# Reading an antibody interface with TsaE

The target is TsaE, a tRNA threonylcarbamoyladenosine biosynthesis protein from the Bacteroidota/Chlorobiota group. The site spans helices, strands and loops, mixing acidic side chains, hydrophobic residues and exposed backbone.

Target sequence: MKIKIDSLDNIHAAAKQFVDNMGTSKVFAFYGKMGAGKTTFIKAICEVFGVDDVITSPTFAIVNEYTAASGTPIYHFDFYRIKKIEEVYDMGYEDYFYSNNLCFLEWPELIENLLPGDAVRVTIREEEDGTRTVETV

Starting antibody Fv: VH: EVQLVQSGAEVKKPGSSVKVSCKASGYSFRRSTISWVRQAPGQGLEWMGVIVIIAGYTNYAQKFQGRVTITADESTSTAYMELSSLRSEDTAVYYCARRIRIKGQWPTYWGQGTLVTVSS VL: NFMLTQPHSVSESPGKTVTISCTRSSGSIGDRNVQWYQQRPGSAPTTVIYEGTKRPSGVPDRFSGSIDSSSNSASLTISGLKTEDEADYYCQSYQNFLLFAVFGGGTKLTVL

A model of the two together, with the target as the first chain:
Amino acid sequence: MKIKIDSLDNIHAAAKQFVDNMGTSKVFAFYGKMGAGKTTFIKAICEVFGVDDVITSPTFAIVNEYTAASGTPIYHFDFYRIKKIEEVYDMGYEDYFYSNNLCFLEWPELIENLLPGDAVRVTIREEEDGTRTVETV
Amino acid sequence: EVQLVQSGAEVKKPGSSVKVSCKASGYSFRRSTISWVRQAPGQGLEWMGVIVIIAGYTNYAQKFQGRVTITADESTSTAYMELSSLRSEDTAVYYCARRIRIKGQWPTYWGQGTLVTVSS
Amino acid sequence: NFMLTQPHSVSESPGKTVTISCTRSSGSIGDRNVQWYQQRPGSAPTTVIYEGTKRPSGVPDRFSGSIDSSSNSASLTISGLKTEDEADYYCQSYQNFLLFAVFGGGTKLTVL
Repeated sequence: MKIKIDSLDNIHAAAKQFVDNMGTSKVFAFYGKMGAGKTTFIKAICEVFGVDDVITSPTFAIVNEYTAASGTPIYHFDFYRIKKIEEVYDMGYEDYFYSNNLCFLEWPELIENLLPGDAVRVTIREEEDGTRTVETV
Repeated sequence: EVQLVQSGAEVKKPGSSVKVSCKASGYSFRRSTISWVRQAPGQGLEWMGVIVIIAGYTNYAQKFQGRVTITADESTSTAYMELSSLRSEDTAVYYCARRIRIKGQWPTYWGQGTLVTVSS
Repeated sequence: NFMLTQPHSVSESPGKTVTISCTRSSGSIGDRNVQWYQQRPGSAPTTVIYEGTKRPSGVPDRFSGSIDSSSNSASLTISGLKTEDEADYYCQSYQNFLLFAVFGGGTKLTVL
């Protein structure tokens, strides 16, 4: 799947395209440089599900829980500040990754070996013209 | 106080279209979802579709795909449901239902209903 | 796709307790994915339970909702039955995060 984000004005259309192509997958690992638009795109995806929480990256809390309009949880992770893998074990990550609820992960590089086998890897990059490209492996 | 006020009853001929309005008050209209549900005489509730207003996202029941269009006008806090190619089987009371987040919870509020009668 | 199955009718005397079941045919019913609506004759539905167990403001505490994951079902319990509780009751769940709603067939409650 490859999705182009031309501007913030079409971000919900891009998010809808992403959602329409998610299939049955639940864990999505987002890769990209700081400022590439990971949190902004995750916010747009959550808004398609009717989330109206204040959506910010959970850099110090590691995980935020949002409630979709369906009443079900969505989990948003930021592993940027993780220094040791033990911190991820201590938070009980398995209760989230195997919950059958949506998990959106920022900065997953340290925890690659902990990703479920069916986790989807997503890259976001800024192009030279300022647009963004979202691509799944 | 959350209120949903729908447009009045309509009598339509087969093959025509109907557009029902649903004006919402209380809390932010933009932060809600609006579903449309109909009820034929003596029957249960049947979901038709939804709009997630902040995202501009719509989703329709397969039965109505291609005949139903759900829209919202944020400037008037009003949602609309348009059903085309009407048949006698479309005779029903049409309800809007709003979900809005209040104190971390998602209660559902209902409009009063709009009777649409399709007859020759 | 799944179905929500409710008993067609239930009846009970004033002051007693009634429980209306709602069983999901496939996939987990979930703890927060069930709404209950009351519809009196000639009236619009109103919400009596949302997110499995929660009551909207103004709904009496004699209305309670519960989830039983082992039977994949939800229940609406009405204690201290009053004649004004006579109505049709519908359970509803979402099929997915995209807000595809599924309604049960409804249960007619008669208070005798």

Every structure and binding outcome here comes from computation, with nothing measured experimentally. Numbering is sequential along each chain. Binder residues are marked heavy or light, and all others are the target's. Each mutant is built on and compared with the template, the best design so far.

## The heavy chain at the acidic patch

Q: If you tried heavy Arg31His with heavy Ile54Arg, what outcome for binding would you anticipate?

A: Essentially no predicted change, so the template stays. Heavy His31 trades a salt bridge and backbone hydrogen bond with target Asp52 for a hydrogen bond to its side chain. Heavy Arg54 adds salt bridges to Glu47 and Asp52, which may compensate.

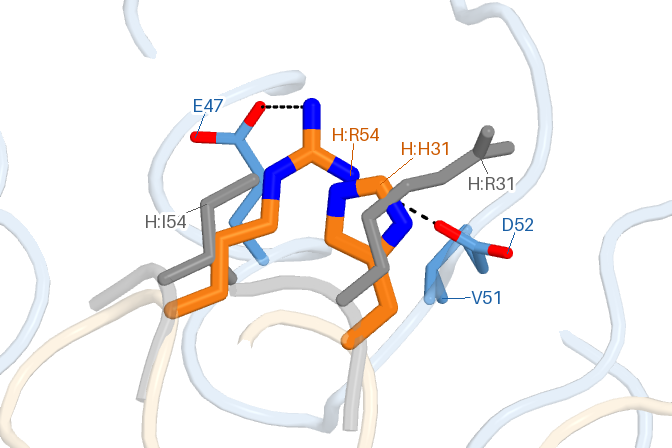
Heavy Ile54Arg and Arg31His beside target Glu47, Val51 and Asp52, with old side chains gray, new ones orange and target residues blue. Dashes in these pictures mark polar contacts in a single prediction; a bond that most other predictions lack is treated as absent in the text.

Q: Any binding benefit from heavy Arg31Asn?

A: Neither benefit nor harm is predicted, and it is not kept. Heavy Asn31 still touches target Asp52 without the salt bridge or hydrogen bond, suggesting both are dispensable.

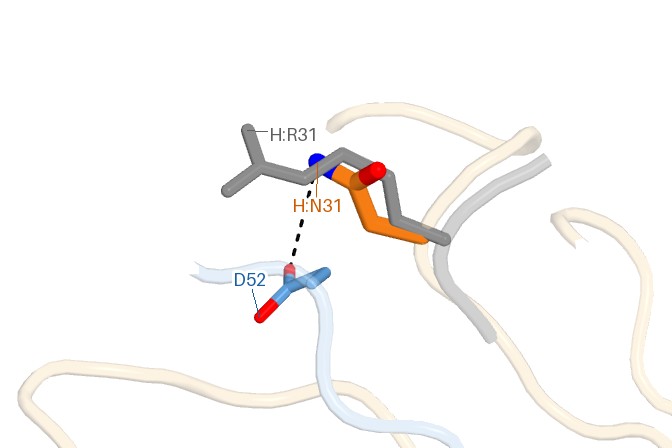
Heavy Arg31Asn beside target Asp52.

## Around the target's Asp52 and Ala69 loops

Q: Would you expect heavy Arg99Trp with light Asn33Leu to loosen the binder's hold?

A: Yes, the predicted hold loosens greatly. Heavy Arg99 hydrogen-bonds to the backbone of target Ala69, while light Asn33 only grazes Ser70 and Thr72. The mutant cannot be placed reliably, so losing that bond is only a possible cause.

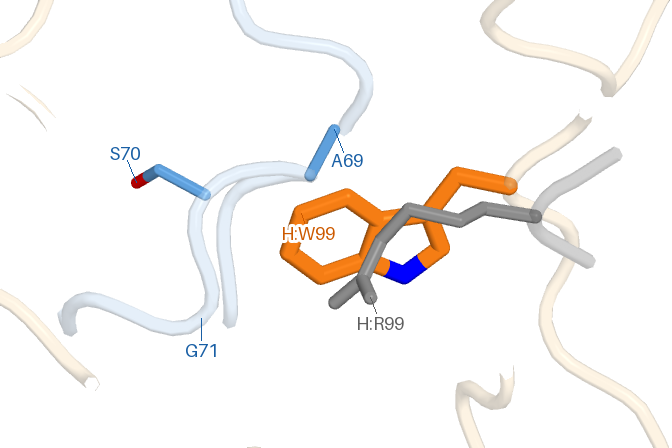
Heavy Arg99Trp near target Ala69, Ser70 and Gly71.

Q: What would you anticipate from heavy Arg31Tyr with heavy Thr33Trp?

A: A large predicted decline, with no dependable bound structure. Heavy Arg31 pairs with target Asp52, and heavy Thr33 brushes Ala69. Two bulky rings may crowd these loops.

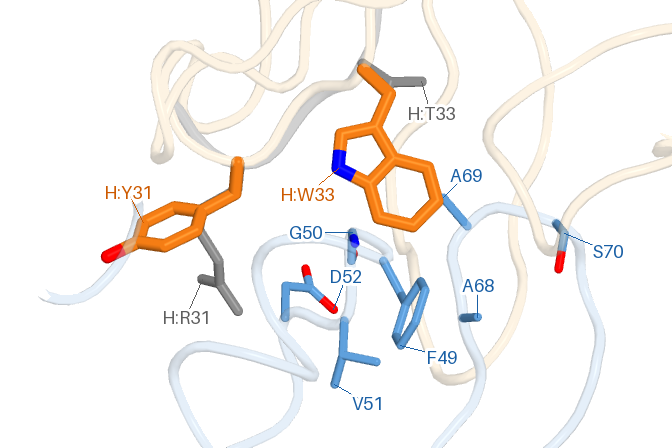
Heavy Arg31Tyr and Thr33Trp laid onto the template's pose, near target Asp52 and Ala69.

Q: Any benefit from heavy Arg101Asp with light Leu99Tyr?

A: None: the pair is a major predicted liability, and its placement is uncertain. Heavy Arg101 forms a salt bridge with target Asp53, which would probably repel aspartate. Light Leu99 rests on Ala69 and Ser70, where tyrosine may fit poorly.

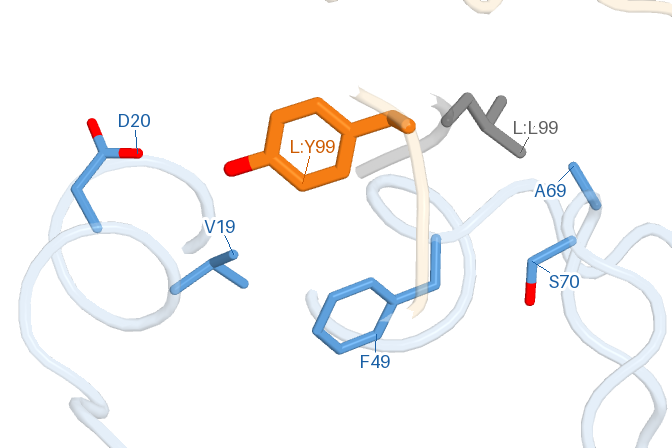
Light Leu99Tyr near target Phe49, Ala69 and Ser70.

Q: Would heavy Arg31His with heavy Trp106Lys loosen the hold?

A: Yes, severely in the prediction, leaving no trustworthy pose. Heavy Trp106 covers target Gly50, Asp52, Ala68 and Ala69 and hydrogen-bonds to the backbone of Thr67 and Ala68. Since heavy His31 is tolerated in another pairing, losing the ring is the likelier cause.

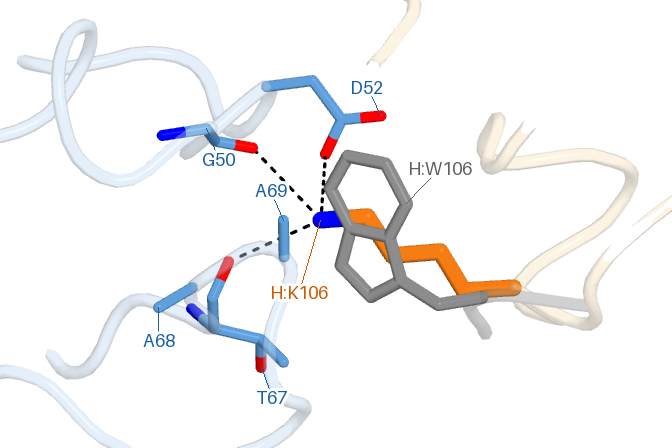
Heavy Trp106Lys near target Gly50, Thr67, Ala68 and Ala69.

Q: How would you expect binding to respond to heavy Arg31Asp with heavy Arg99Trp?

A: With a steep computed decline. No reliable structure emerges, but heavy Asp31 could repel target Asp52, and heavy Trp99 could forfeit arginine's bond to Ala69.

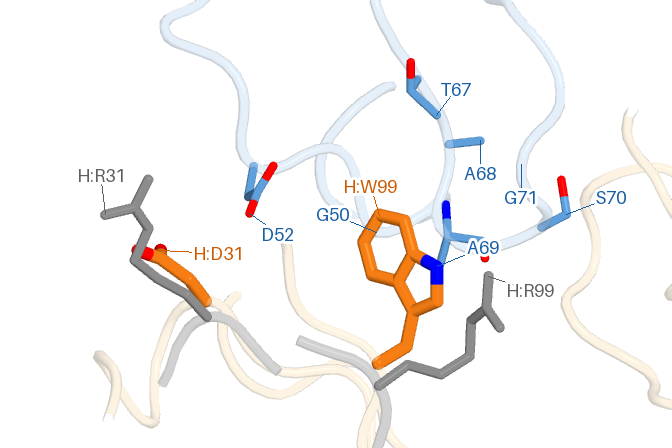
Heavy Arg99Trp and Arg31Asp near target Asp52 and Ala69.

## The light chain along the strands

Q: Any binding benefit from light Arg32Lys?

A: None, and the predicted loss is large. Light Arg32 forms a salt bridge with target Glu65. Lysine keeps the charge, so arginine's reach or hydrogen-bonding geometry may matter, though the mutant's pose is too uncertain to tell.

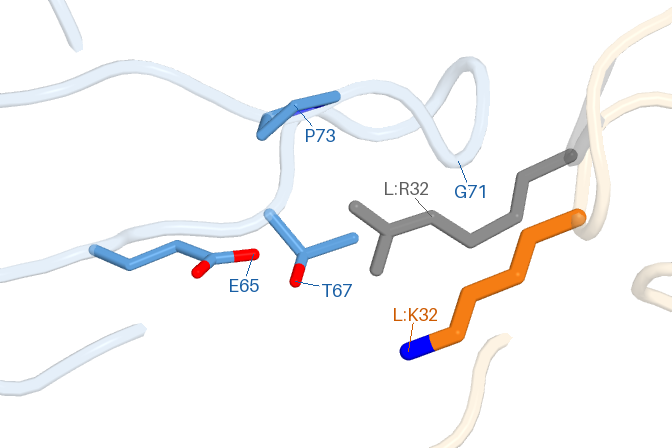
Light Arg32Lys near target Glu65, Thr67, Gly71 and Pro73.

Q: Would you expect light Phe97Tyr to loosen the hold?

A: No, the predicted hold tightens greatly, and this mutant becomes the template. The ring stays against target Phe49, Ala68, Thr72, Ile74 and Leu102, and now touches Pro73. New hydrogen bonds to the backbone of Pro73 and Leu102 suggest that the hydroxyl satisfies polar groups bordering a hydrophobic pocket. Elsewhere, the heavy Gly56 backbone bonds to Lys16 and heavy Tyr57 to Asp20, while heavy Trp106 leaves Asp52.

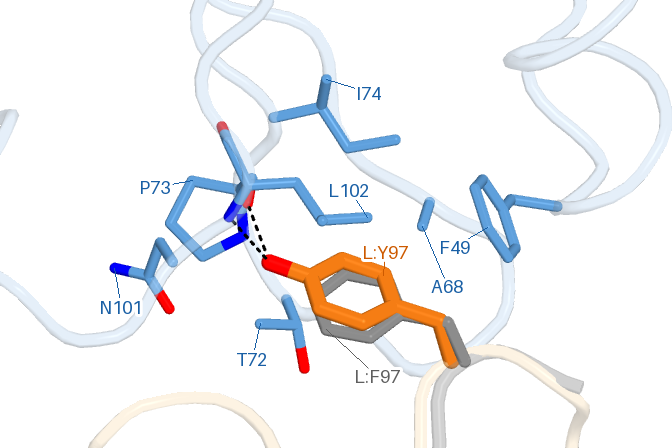
Light Phe97Tyr among target Phe49, Pro73, Ile74 and Leu102.

## Charges near the helices

Q: If you tried heavy Ile54Glu with heavy Arg101Tyr, what would you anticipate?

A: A predicted decline. Heavy Glu54 puts negative charge where isoleucine meets target Glu47. Heavy Tyr101 hydrogen-bonds to Asp53 but gives up the template's salt bridges to Asp52 and Asp53. Both substitutions plausibly worsen the charge match.

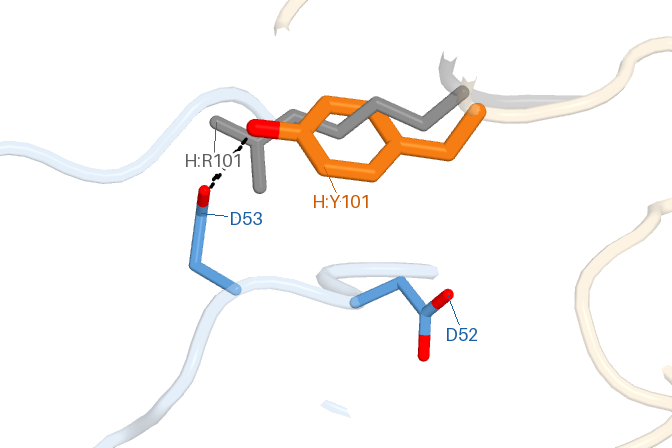
Heavy Arg101Tyr beside target Asp52 and Asp53.

Q: Any benefit from light Asn96Asp with light Leu98Arg?

A: Yes, a predicted benefit, and both join the template. Light residue 96 skims target Ser70 either way, while light residue 98 shifts from Phe49 to Val19. Heavy Tyr57 loses its bond to Asp20. These contacts do not explain the gain.

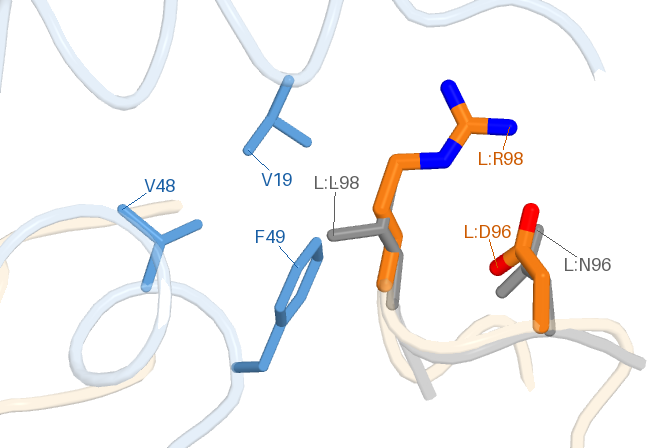
Light Leu98Arg and Asn96Asp with target Val19, Val48 and Phe49.

## Side chains over target Ala69 and Ser70

Q: Would heavy Trp106Tyr with light Leu99Met loosen the hold?

A: Yes, the modelled hold loosens. Heavy Tyr106 touches only target Asp52, abandoning tryptophan's broad packing and backbone bonds. Light Met99 keeps Ala69 but swaps Ser70 for Phe49, and heavy Arg99 loses its bond to Ala69. New hydrogen bonds elsewhere, to Asp52 and Thr72, apparently cannot compensate.

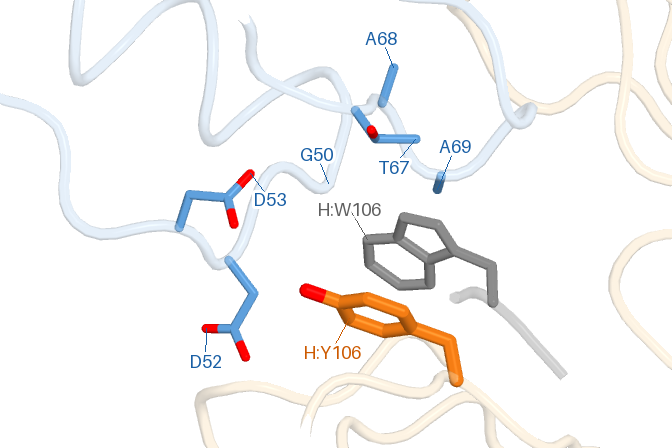
Heavy Trp106Tyr near target Asp52, Thr67, Ala68 and Ala69.

Q: What outcome would you anticipate from light Tyr94Ser?

A: A large predicted decline. Tyrosine leans on target Ser70, whereas serine makes no lasting contact. The missing ring probably outweighs a new hydrogen bond from light Arg98 to the Val19 backbone.

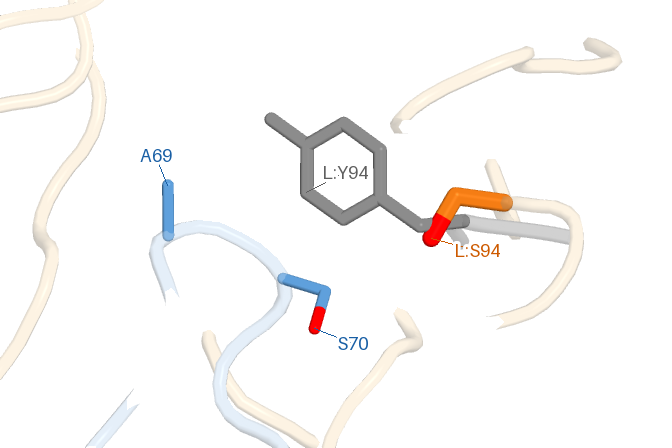
Light Tyr94Ser near target Ala69 and Ser70.

## Small heavy-chain side chains

Q: Any binding benefit from heavy Val52Thr?

A: No predicted benefit or harm, so the template stands. Valine grazes target Glu47, Val48 and Gly50, while threonine sits against Val48 and hydrogen-bonds to its backbone. That bond may merely repay the cost of stripping water from the hydroxyl.

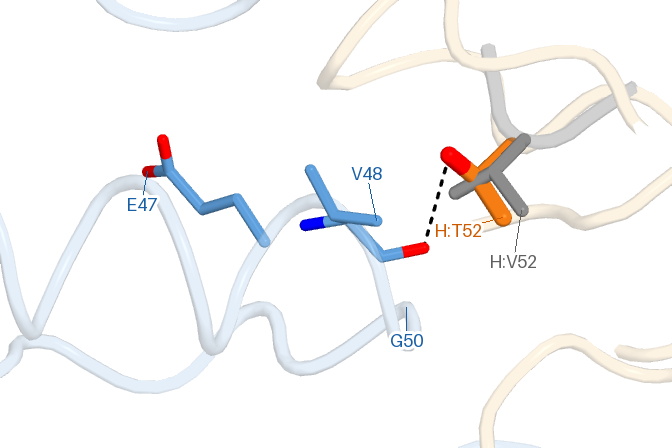
Heavy Val52Thr near target Glu47, Val48 and Gly50.

Q: Would you expect heavy Thr33Val to loosen the hold?

A: No, the computed hold is about the same, and threonine stays. The similarly sized valine makes fuller contact with target Ala69, apparently too small a gain to matter.

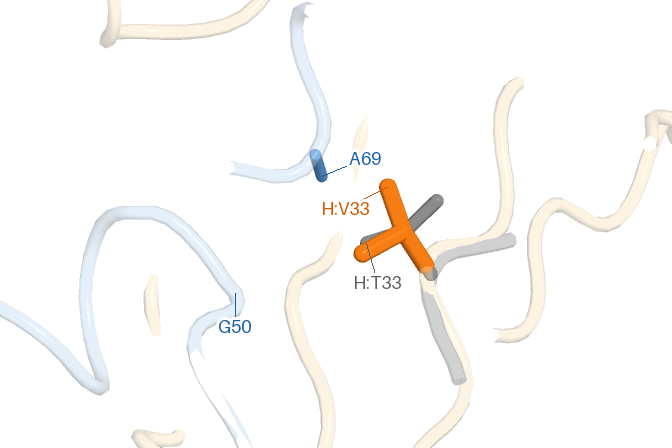
Heavy Thr33Val near target Gly50 and Ala69.

## The helices and the Ser70 loop

Q: If you tried heavy Tyr57Val with light Tyr94Phe, what would you anticipate?

A: A predicted improvement, and both enter the template. Heavy Val57 retains contact with target Lys16 and Val48, as light Phe94 does with Ser70. Heavy Asn59 gains a hydrogen bond to Lys16, and light Arg98 a salt bridge to Asp20. These neighbors may explain the gain, but neither substitution can be credited alone.

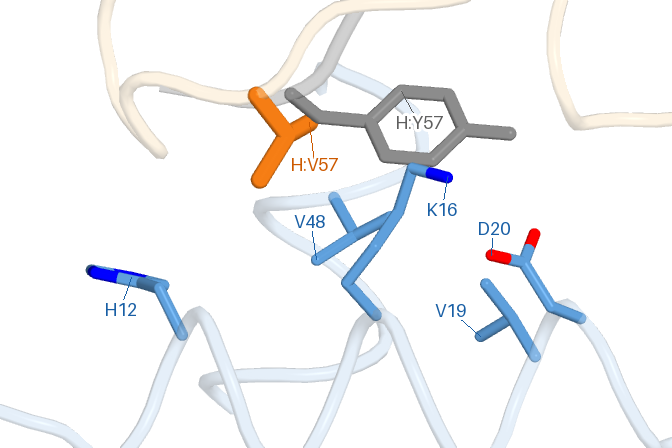
Heavy Tyr57Val near target Lys16, Asp20 and Val48.

Q: Any benefit from heavy Ile54Thr with light Asn33His?

A: None: the pair is a predicted liability. Heavy Thr54 keeps target Glu47 but loses Asp52. Light His33 engages Ser70 and Gly71 more closely than asparagine, adding a backbone hydrogen bond to Ser70. However, heavy Arg101 loses its Asp52 salt bridge, heavy Trp106 loses its Gly50 contact and Thr67 bond, and light Arg32 nears the like-charged Lys26. These costs seem to outweigh the new contacts.

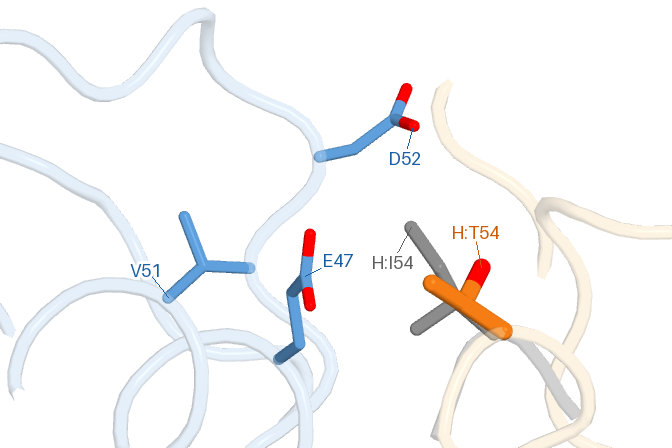
Heavy Ile54Thr near target Glu47, Val51 and Asp52.

## The whole interface

The best design carries heavy Tyr57Val and light Tyr94Phe, Asn96Asp, Phe97Tyr and Leu98Arg, and is predicted to bind far better than the starting Fv.

Final sequence: VH: EVQLVQSGAEVKKPGSSVKVSCKASGYSFRRSTISWVRQAPGQGLEWMGVIVIIAGVTNYAQKFQGRVTITADESTSTAYMELSSLRSEDTAVYYCARRIRIKGQWPTYWGQGTLVTVSS VL: NFMLTQPHSVSESPGKTVTISCTRSSGSIGDRNVQWYQQRPGSAPTTVIYEGTKRPSGVPDRFSGSIDSSSNSASLTISGLKTEDEADYYCQSFQDYRLFAVFGGGTKLTVL

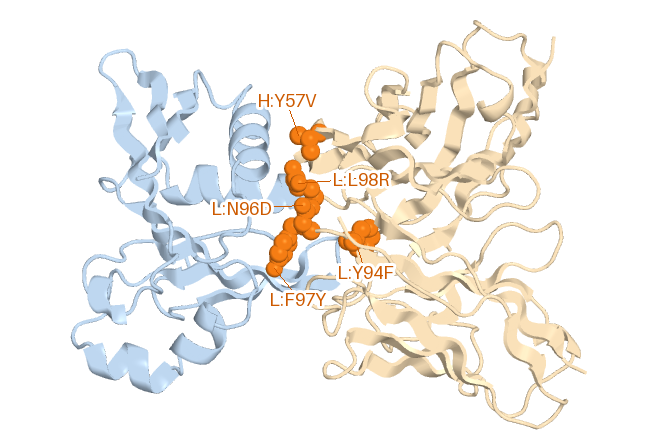
The final complex, with the target pale blue, the binder pale orange and side chains that differ from the start as orange spheres.

The predictions favor three aromatic anchors. Light Tyr97, the only gain traced to a single substitution, combines hydrophobic packing with bonds to the backbone of target Pro73 and Leu102. Heavy Trp106 covers Thr67 through Ala69, and light position 94 supplies a ring against Ser70, with no hydroxyl required.

They also favor keeping arginine at heavy 101 beside Asp52 and Asp53, at heavy 99 by the Ala69 backbone, and at light 32, although its final partner is Gly71 rather than Glu65. Light Arg98 appears well matched to Asp20. Heavy positions 31, 33 and 52 tolerate modest changes without gaining from them.

The clearest things to avoid are lysine at light 32 and serine at light 94. Paired substitutions also argue, less conclusively, against negative charge facing the acidic patch, replacing heavy Trp106, and adding bulky rings around target Ala69.